User: Which surface of this target, a putative zinc-binding protein from Reinekea sp., does my 64-residue minibinder cover?

Target: MWPQVNTKKPIIYSCSGCSNVAQLANDIAIALDREGYCEMSCIAGLGGDVPSLVKKAVSAEEIIAIDGCKLACTKQTLARHNLSASTYIDLSEFGFRKRQHCDFSCTDSMLALKKVHNILGLDT

Starting binder: NRYVRRVFREVARRLLAKGSNISAKEIEEIFKEVAEENGMTPYEVRELRRMAREWLFRHFRFLQ

This is the structural model for those sequences.
Amino acid sequence: MWPQVNTKKPIIYSCSGCSNVAQLANDIAIALDREGYCEMSCIAGLGGDVPSLVKKAVSAEEIIAIDGCKLACTKQTLARHNLSASTYIDLSEFGFRKRQHCDFSCTDSMLALKKVHNILGLDT
Amino acid sequence: NRYVRRVFREVARRLLAKGSNISAKEIEEIFKEVAEENGMTPYEVRELRRMAREWLFRHFRFLQ
């Protein structure tokens, strides 16, 4: 359930690479958007300097960013536009191993989502 | 997708039969077995995985 109707939702960005952890970051962002806790926007739009998407990021009251690994592609992309996340989440700190050409598991996804809910204060 | 939803009900049935003390390893084994038994494509497995994660999140809230 999204908080009060007169409060804008945070905007969330995730990395979108092909590794298991990048795909996991994207999966978590989608889950939060579908649950109504935030609005997912397009990180590739920021990377490509798409004006309307940059304007959306600049005007956001709160930004959540999720990266899958220490390369921090989402963080770096935001920094390119002089933005930083209000809440930054690095999944590599959750103990998930980065593997190329591999999918994440349903149990890893459930555990990661639970940890993210806890960080965001959504744990009920 | 009606087909994936039907296959997911089999996953959920087997998970419930194991009870609340089921391990992550057992969950992944059941998931893999059901997907293989149904000859699911990679796309179908991705949808199944999302349904399984949502179900687990709702039912197994105290994992760290």

Expert: Its second and third helices and its tail cover the target's D103 to S105 loop, the helix beginning at C106, and D27 on another helix. All structures and substitution effects here come from computational prediction, not measurement.

User: Is binding preserved, improved, or reduced following A24Y, I27S, R53M and F62Q?

Expert: Binder A24 and I27 rest against target T107, and F62 grazes K114. Binder R53 forms a salt bridge with D27, hydrogen-bonds to S109 and lies against M110 and L113. Predicted binding is greatly reduced, with no reliable placement on the target. Methionine cannot keep the salt bridge, which may contribute, though all four substitutions are suspects.

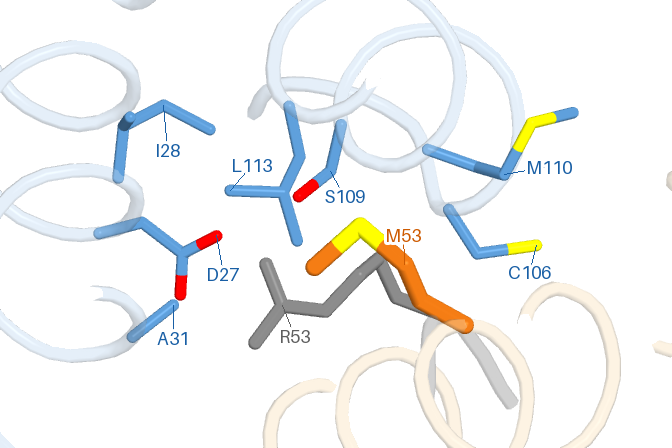
R53M overlaid on the earlier pose near target D27, S109 and M110, with the old side chain gray, the new one orange and target residues blue. These views use one predicted model apiece and draw its polar contacts as dashes; some don't hold up in repeat predictions, and the text doesn't count them.

User: Tell me what E28H, R49Y and F57M do to affinity.

Expert: Binder E28 hydrogen-bonds to target S105 and T107, R49 lies along the loop and pairs with D103, and F57 covers M110, L113, K114 and H117. They lower predicted affinity sharply, leaving the pose uncertain. Losing two charged groups that grip the loop is a plausible cause.

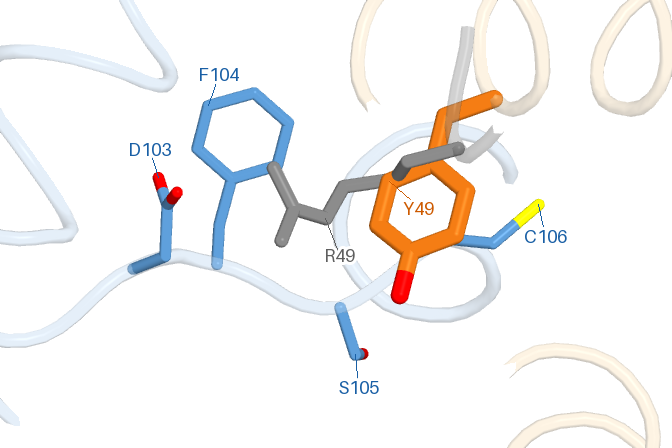
R49Y beside target D103, F104, S105 and C106.

User: Weaker or stronger: the binder with A24L alone, where its second helix meets target T107?

Expert: Stronger, in the prediction, so this becomes the working design. L24 still touches T107, and binder F31 gains contact with target C106. The larger hydrophobic side chain may seat this helix more snugly.

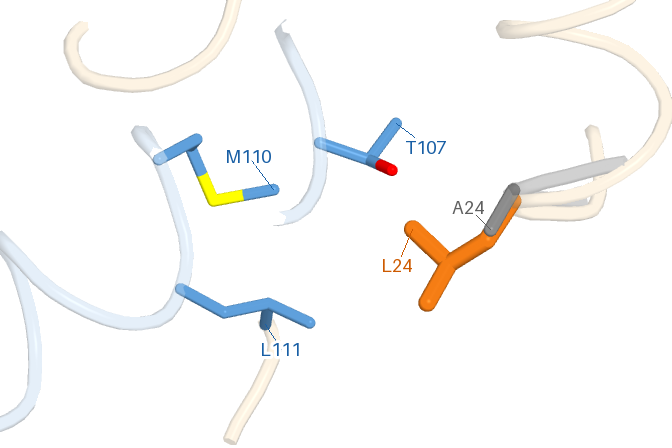
A24L beside target T107, M110 and L111.

User: Could L24F, E28D, F31S and R49V boost binding?

Expert: Binder L24 touches target T107, E28 bonds to S105 and T107, F31 meets C106, and R49 pairs with D103. No, expected binding falls steeply, and no dependable pose emerges. Serine and valine probably give up packing around C106, and valine cannot form the salt bridge.

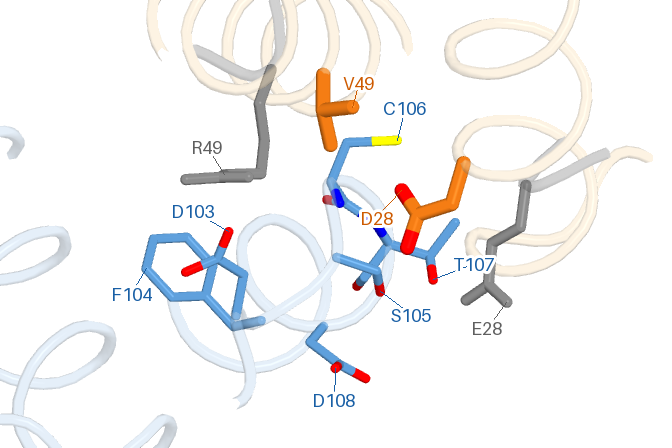
R49V and E28D overlaid on the earlier pose, with target D103 through D108.

User: Binder R61, in the tail, only brushes target K114. Does R61P preserve, improve, or reduce binding?

Expert: It greatly reduces predicted binding, and the placement becomes unreliable. So slight a contact doesn't explain this. Proline restricts the backbone, which may matter with these particular neighbors.

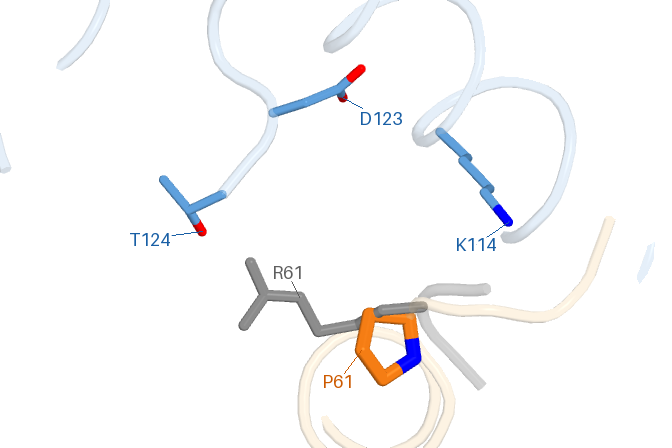
R61P with target K114, D123 and T124.

User: What do L24F, F31I and Q64R do to affinity?

Expert: Binder L24 and F31 sit against target T107 and C106 respectively, while Q64 skims K114. Modelled affinity drops far, with no trustworthy pose. Adding a ring at 24 and removing one at 31 may spoil the second helix's fit.

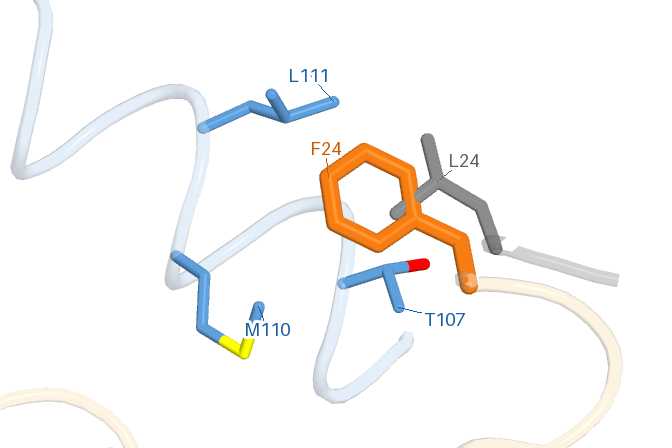
L24F beside target T107, M110 and L111.

User: Weaker or stronger with L24K, R53L and L63Y?

Expert: Binder L24 meets target T107, R53 bonds to D27 and S109, and L63 lightly touches M110 and L111. Much weaker, by prediction, and the new contacts are unresolved. Leucine at 53 offers hydrophobic surface but neither polar interaction, one possible cause.

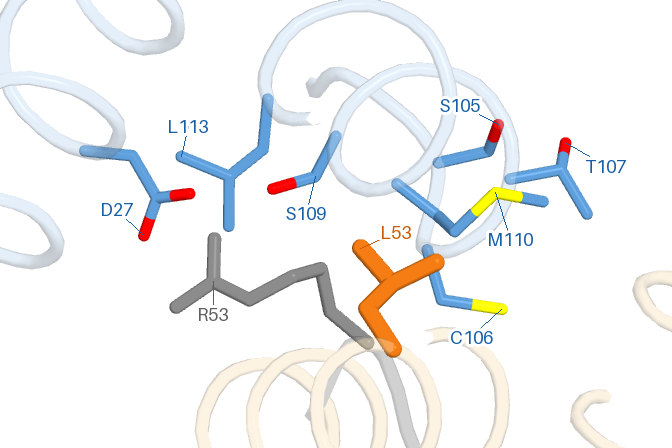
R53L overlaid on the earlier pose near target D27, S109, M110 and L113.

User: Could L24K, F31N and L56Y strengthen binding?

Expert: Together, binder L24, F31 and L56 cover target T107, C106 and M110. No, computed binding is far poorer, without a settled pose. Each replacement brings a polar or charged group to a patch that seems to prefer nonpolar partners.

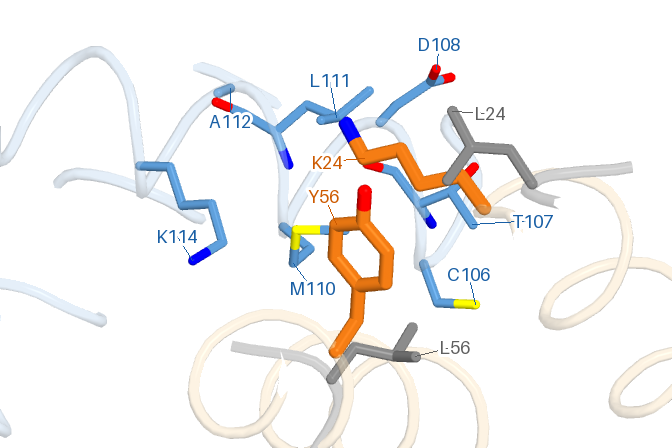
L56Y and L24K overlaid on the earlier pose near target C106, T107 and M110.

User: Is binding preserved, improved, or reduced following K18R, E28D, A52V and F60M?

Expert: Binder K18, in the first helix, has no lasting target contact. E28 bonds to target S105 and T107 but sits near the like-charged D108, A52 touches C106, and F60's backbone bonds to K114. Predicted binding is improved, and all four join the working design.

D28 keeps both partners, adds a bond to T107's backbone and no longer sits close to D108. V52 still meets C106, M60 keeps the backbone bond, and R18 stays out of the interface. The shorter acid may fit the start of the target helix better, and valine may fill more space, but neither is tested alone.

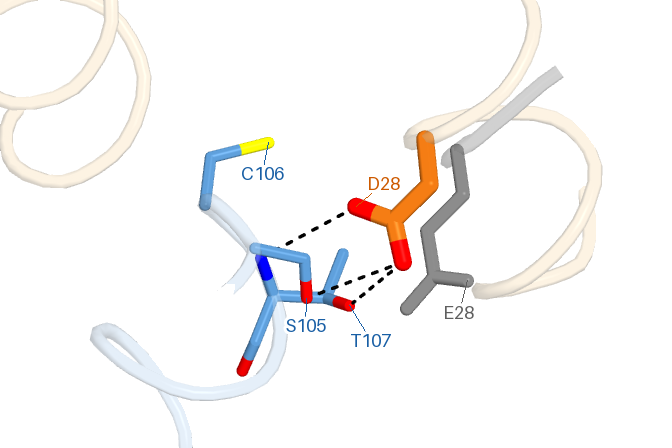
E28D beside target S105, C106 and T107.

User: Tell me what D28S, R50E, V52I and R61M do to affinity.

Expert: Binder D28 bonds to target S105 and T107, R50 pairs with D27 near R34, V52 touches C106, and R61's backbone bonds to K114. They lower expected affinity severely, and the binder finds no convincing position. Glutamate at 50 may repel target D27, while serine may make fewer bonds than aspartate.

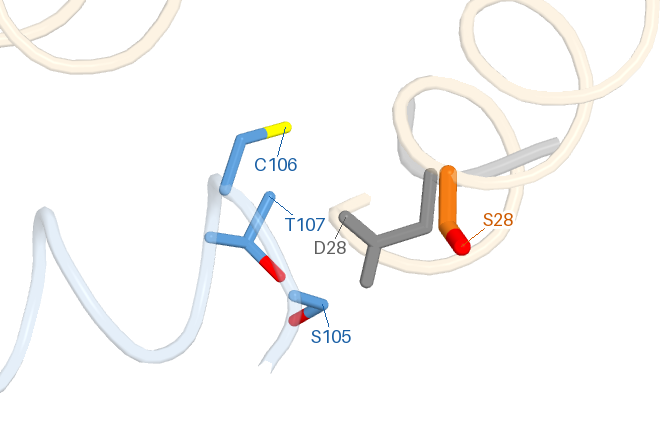
D28S overlaid on the earlier pose beside target S105, C106 and T107.

User: Weaker or stronger: D28S, R50N and R61K, at three of those same contacts?

Expert: Much weaker, as modelled, though a pose survives. Binder S28 retains only a hydrogen bond to target T107, N50 hardly reaches D27, and K61 just grazes K114. Binder R49 gains a bond to F104's backbone, apparently too little to offset the lost hydrogen bonds and salt bridge.

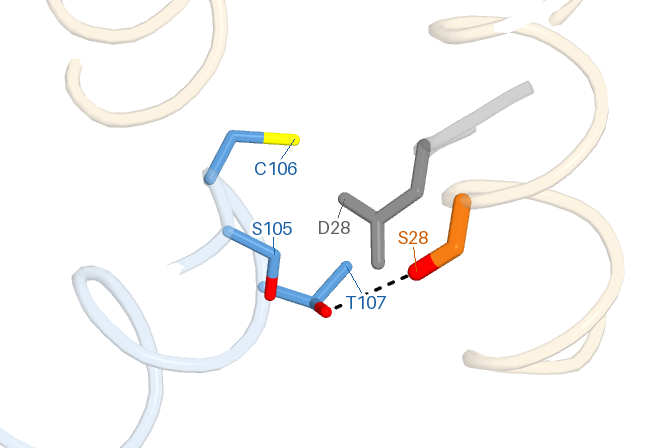
D28S beside target S105, C106 and T107.

User: Could F31L, R53H, L56F and L63I boost binding?

Expert: Binder F31 meets target C106, R53 links D27 and S109, L56 rests on M110, and L63 brushes K114. No, predicted binding falls heavily, with no clear placement. Histidine is shorter than arginine and mostly neutral, so it probably serves D27 poorly, and F56 might crowd M110.

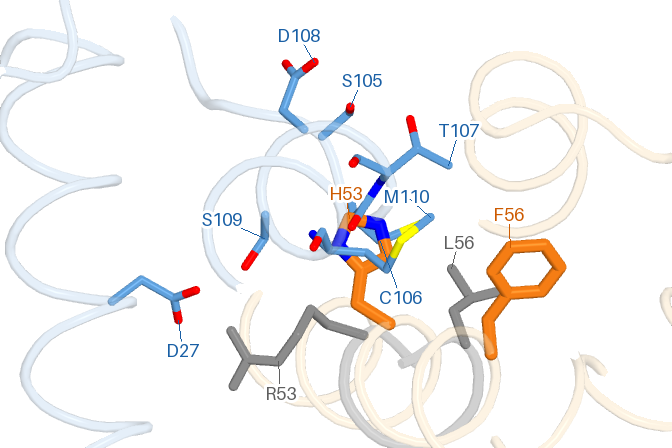
R53H and L56F overlaid on the earlier pose near target D27, S109 and M110.

User: Is binding preserved, improved, or reduced with L24F, I27V and L56I?

Expert: Binder L24 and I27 lie against target T107, and L56 against M110. Computed binding is greatly reduced. All three keep their partners, and F24 even adds M110 and L111, while binder R49 loses contact with S105. These contacts don't readily explain so large a drop, and touching more residues need not mean fitting better.

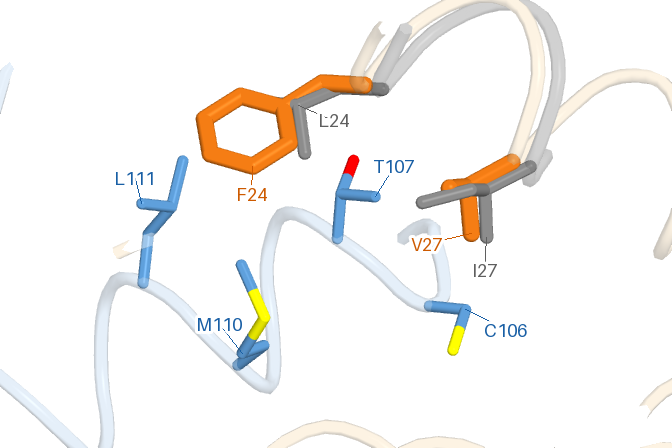
L24F and I27V beside target C106, T107, M110 and L111.

User: Binder R49 now lies against target F104, S105 and C106. What does R49Y alone do to affinity?

Expert: It lowers predicted affinity drastically, leaving no credible pose. Here the loss belongs to one position. A stiff, neutral ring probably cannot follow the loop as arginine does, or complement the nearby acidic D103.

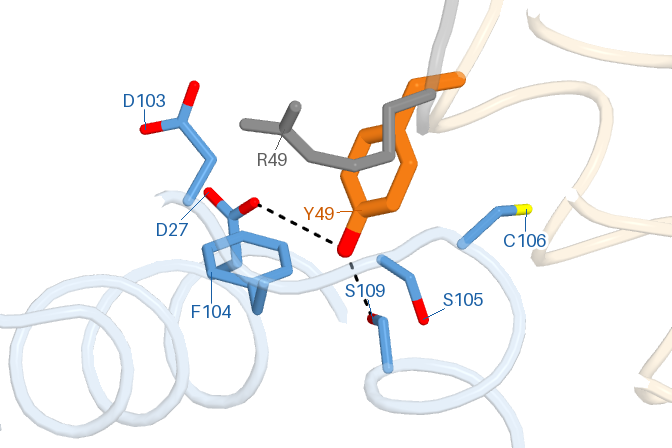
R49Y with target D27, D103, F104, S105 and C106.

User: Weaker or stronger: the binder with L24K, R53K, L56I and M60R?

Expert: Binder L24 touches target T107, R53 bonds to D27 and S109, L56 meets M110, and M60's backbone bonds to K114. Far weaker, by prediction, with the pose in doubt. Lysine keeps the charge at 53 but may not span both partners as arginine's broad tip does. The other substitutions could also be responsible.

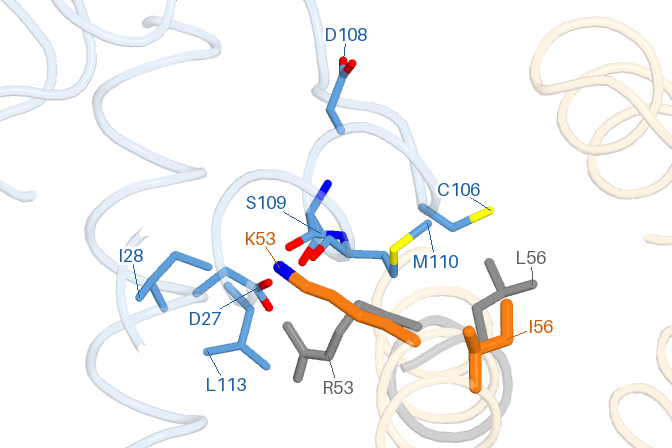
R53K and L56I overlaid on the earlier pose near target D27, S109 and M110.

User: Could F57L, R61P and F62W boost binding?

Expert: Binder F57 touches target M110, L113, K114, H117 and T124, R61's backbone bonds to K114, and F62 skims that lysine. Yes, predicted binding rises, and the working design takes all three.

L57 keeps just M110 and K114, P61 retains the backbone bond, W62 has no lasting contact, and binder R49 loses its contact with S105. The contacts don't explain the gain. Since R61P alone hurts an earlier design, proline's effect seems to depend on the surrounding sequence, perhaps through the tail's shape.

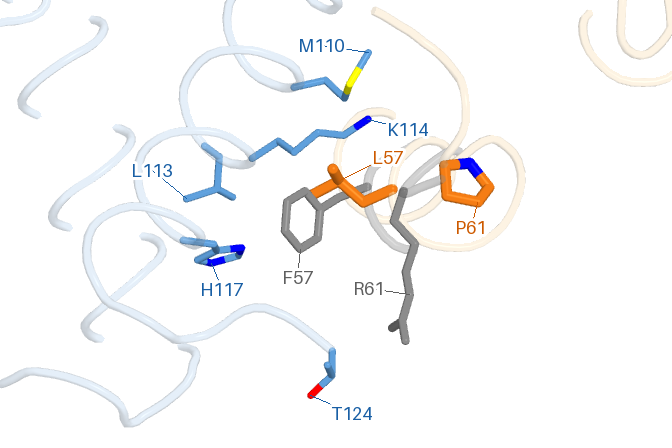
F57L and R61P with target M110, L113, K114, H117 and T124.

User: Binder L63 now rests on target M110, and its backbone bonds to K114. Is binding preserved, improved, or reduced following L63F?

Expert: Reduced, in the prediction, so L63 stays. F63 still touches M110 but loses the backbone bond, perhaps because the ring shifts the tail.

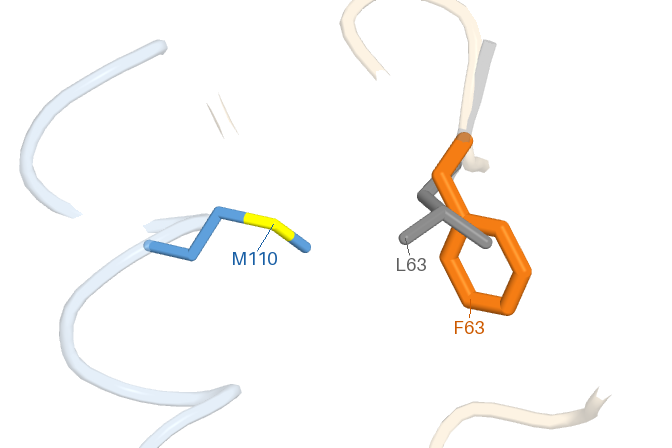
L63F beside target M110.

User: Which design is best overall?

Expert: The one carrying K18R, A24L, E28D, A52V, F57L, F60M, R61P and F62W. It is predicted to bind far better than the start, with a confidently modelled interface.

Its sequence: NRYVRRVFREVARRLLARGSNISLKEIDEIFKEVAEENGMTPYEVRELRRMVREWLLRHMPWLQ

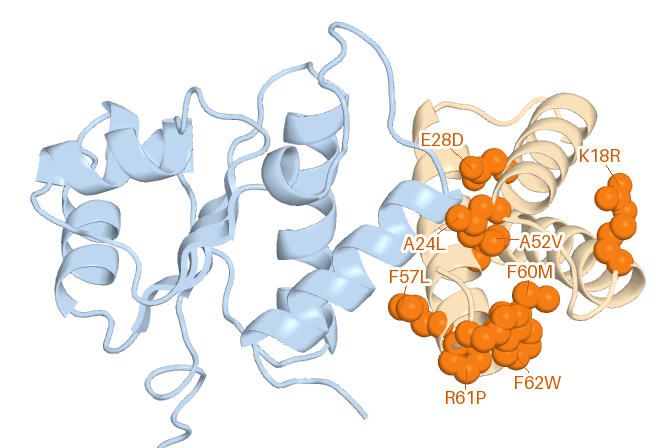
The whole final complex, with the target pale blue, the binder pale orange and side chains that differ from the start as orange spheres.

User: What does this target want from a binder?

Expert: The predictions favor nonpolar packing bordered by charged side chains. Binder L24 and I27 cover target T107, F31 and V52 cover C106, and L56, L57 and L63 surround M110. Around them, the predictions favor a short acid at 28 for target S105 and T107, arginine at 49 for the D103 loop, arginines at 50 and 53 for D27, and a tail whose backbone reaches K114.

They disfavor tyrosine at 49 and phenylalanine at 63, and accept proline at 61 only alongside other changes. Designs that replace those arginines, put serine at 28, or bring polar groups or extra rings into the nonpolar patch also fare poorly, although grouped substitutions leave each position's share uncertain.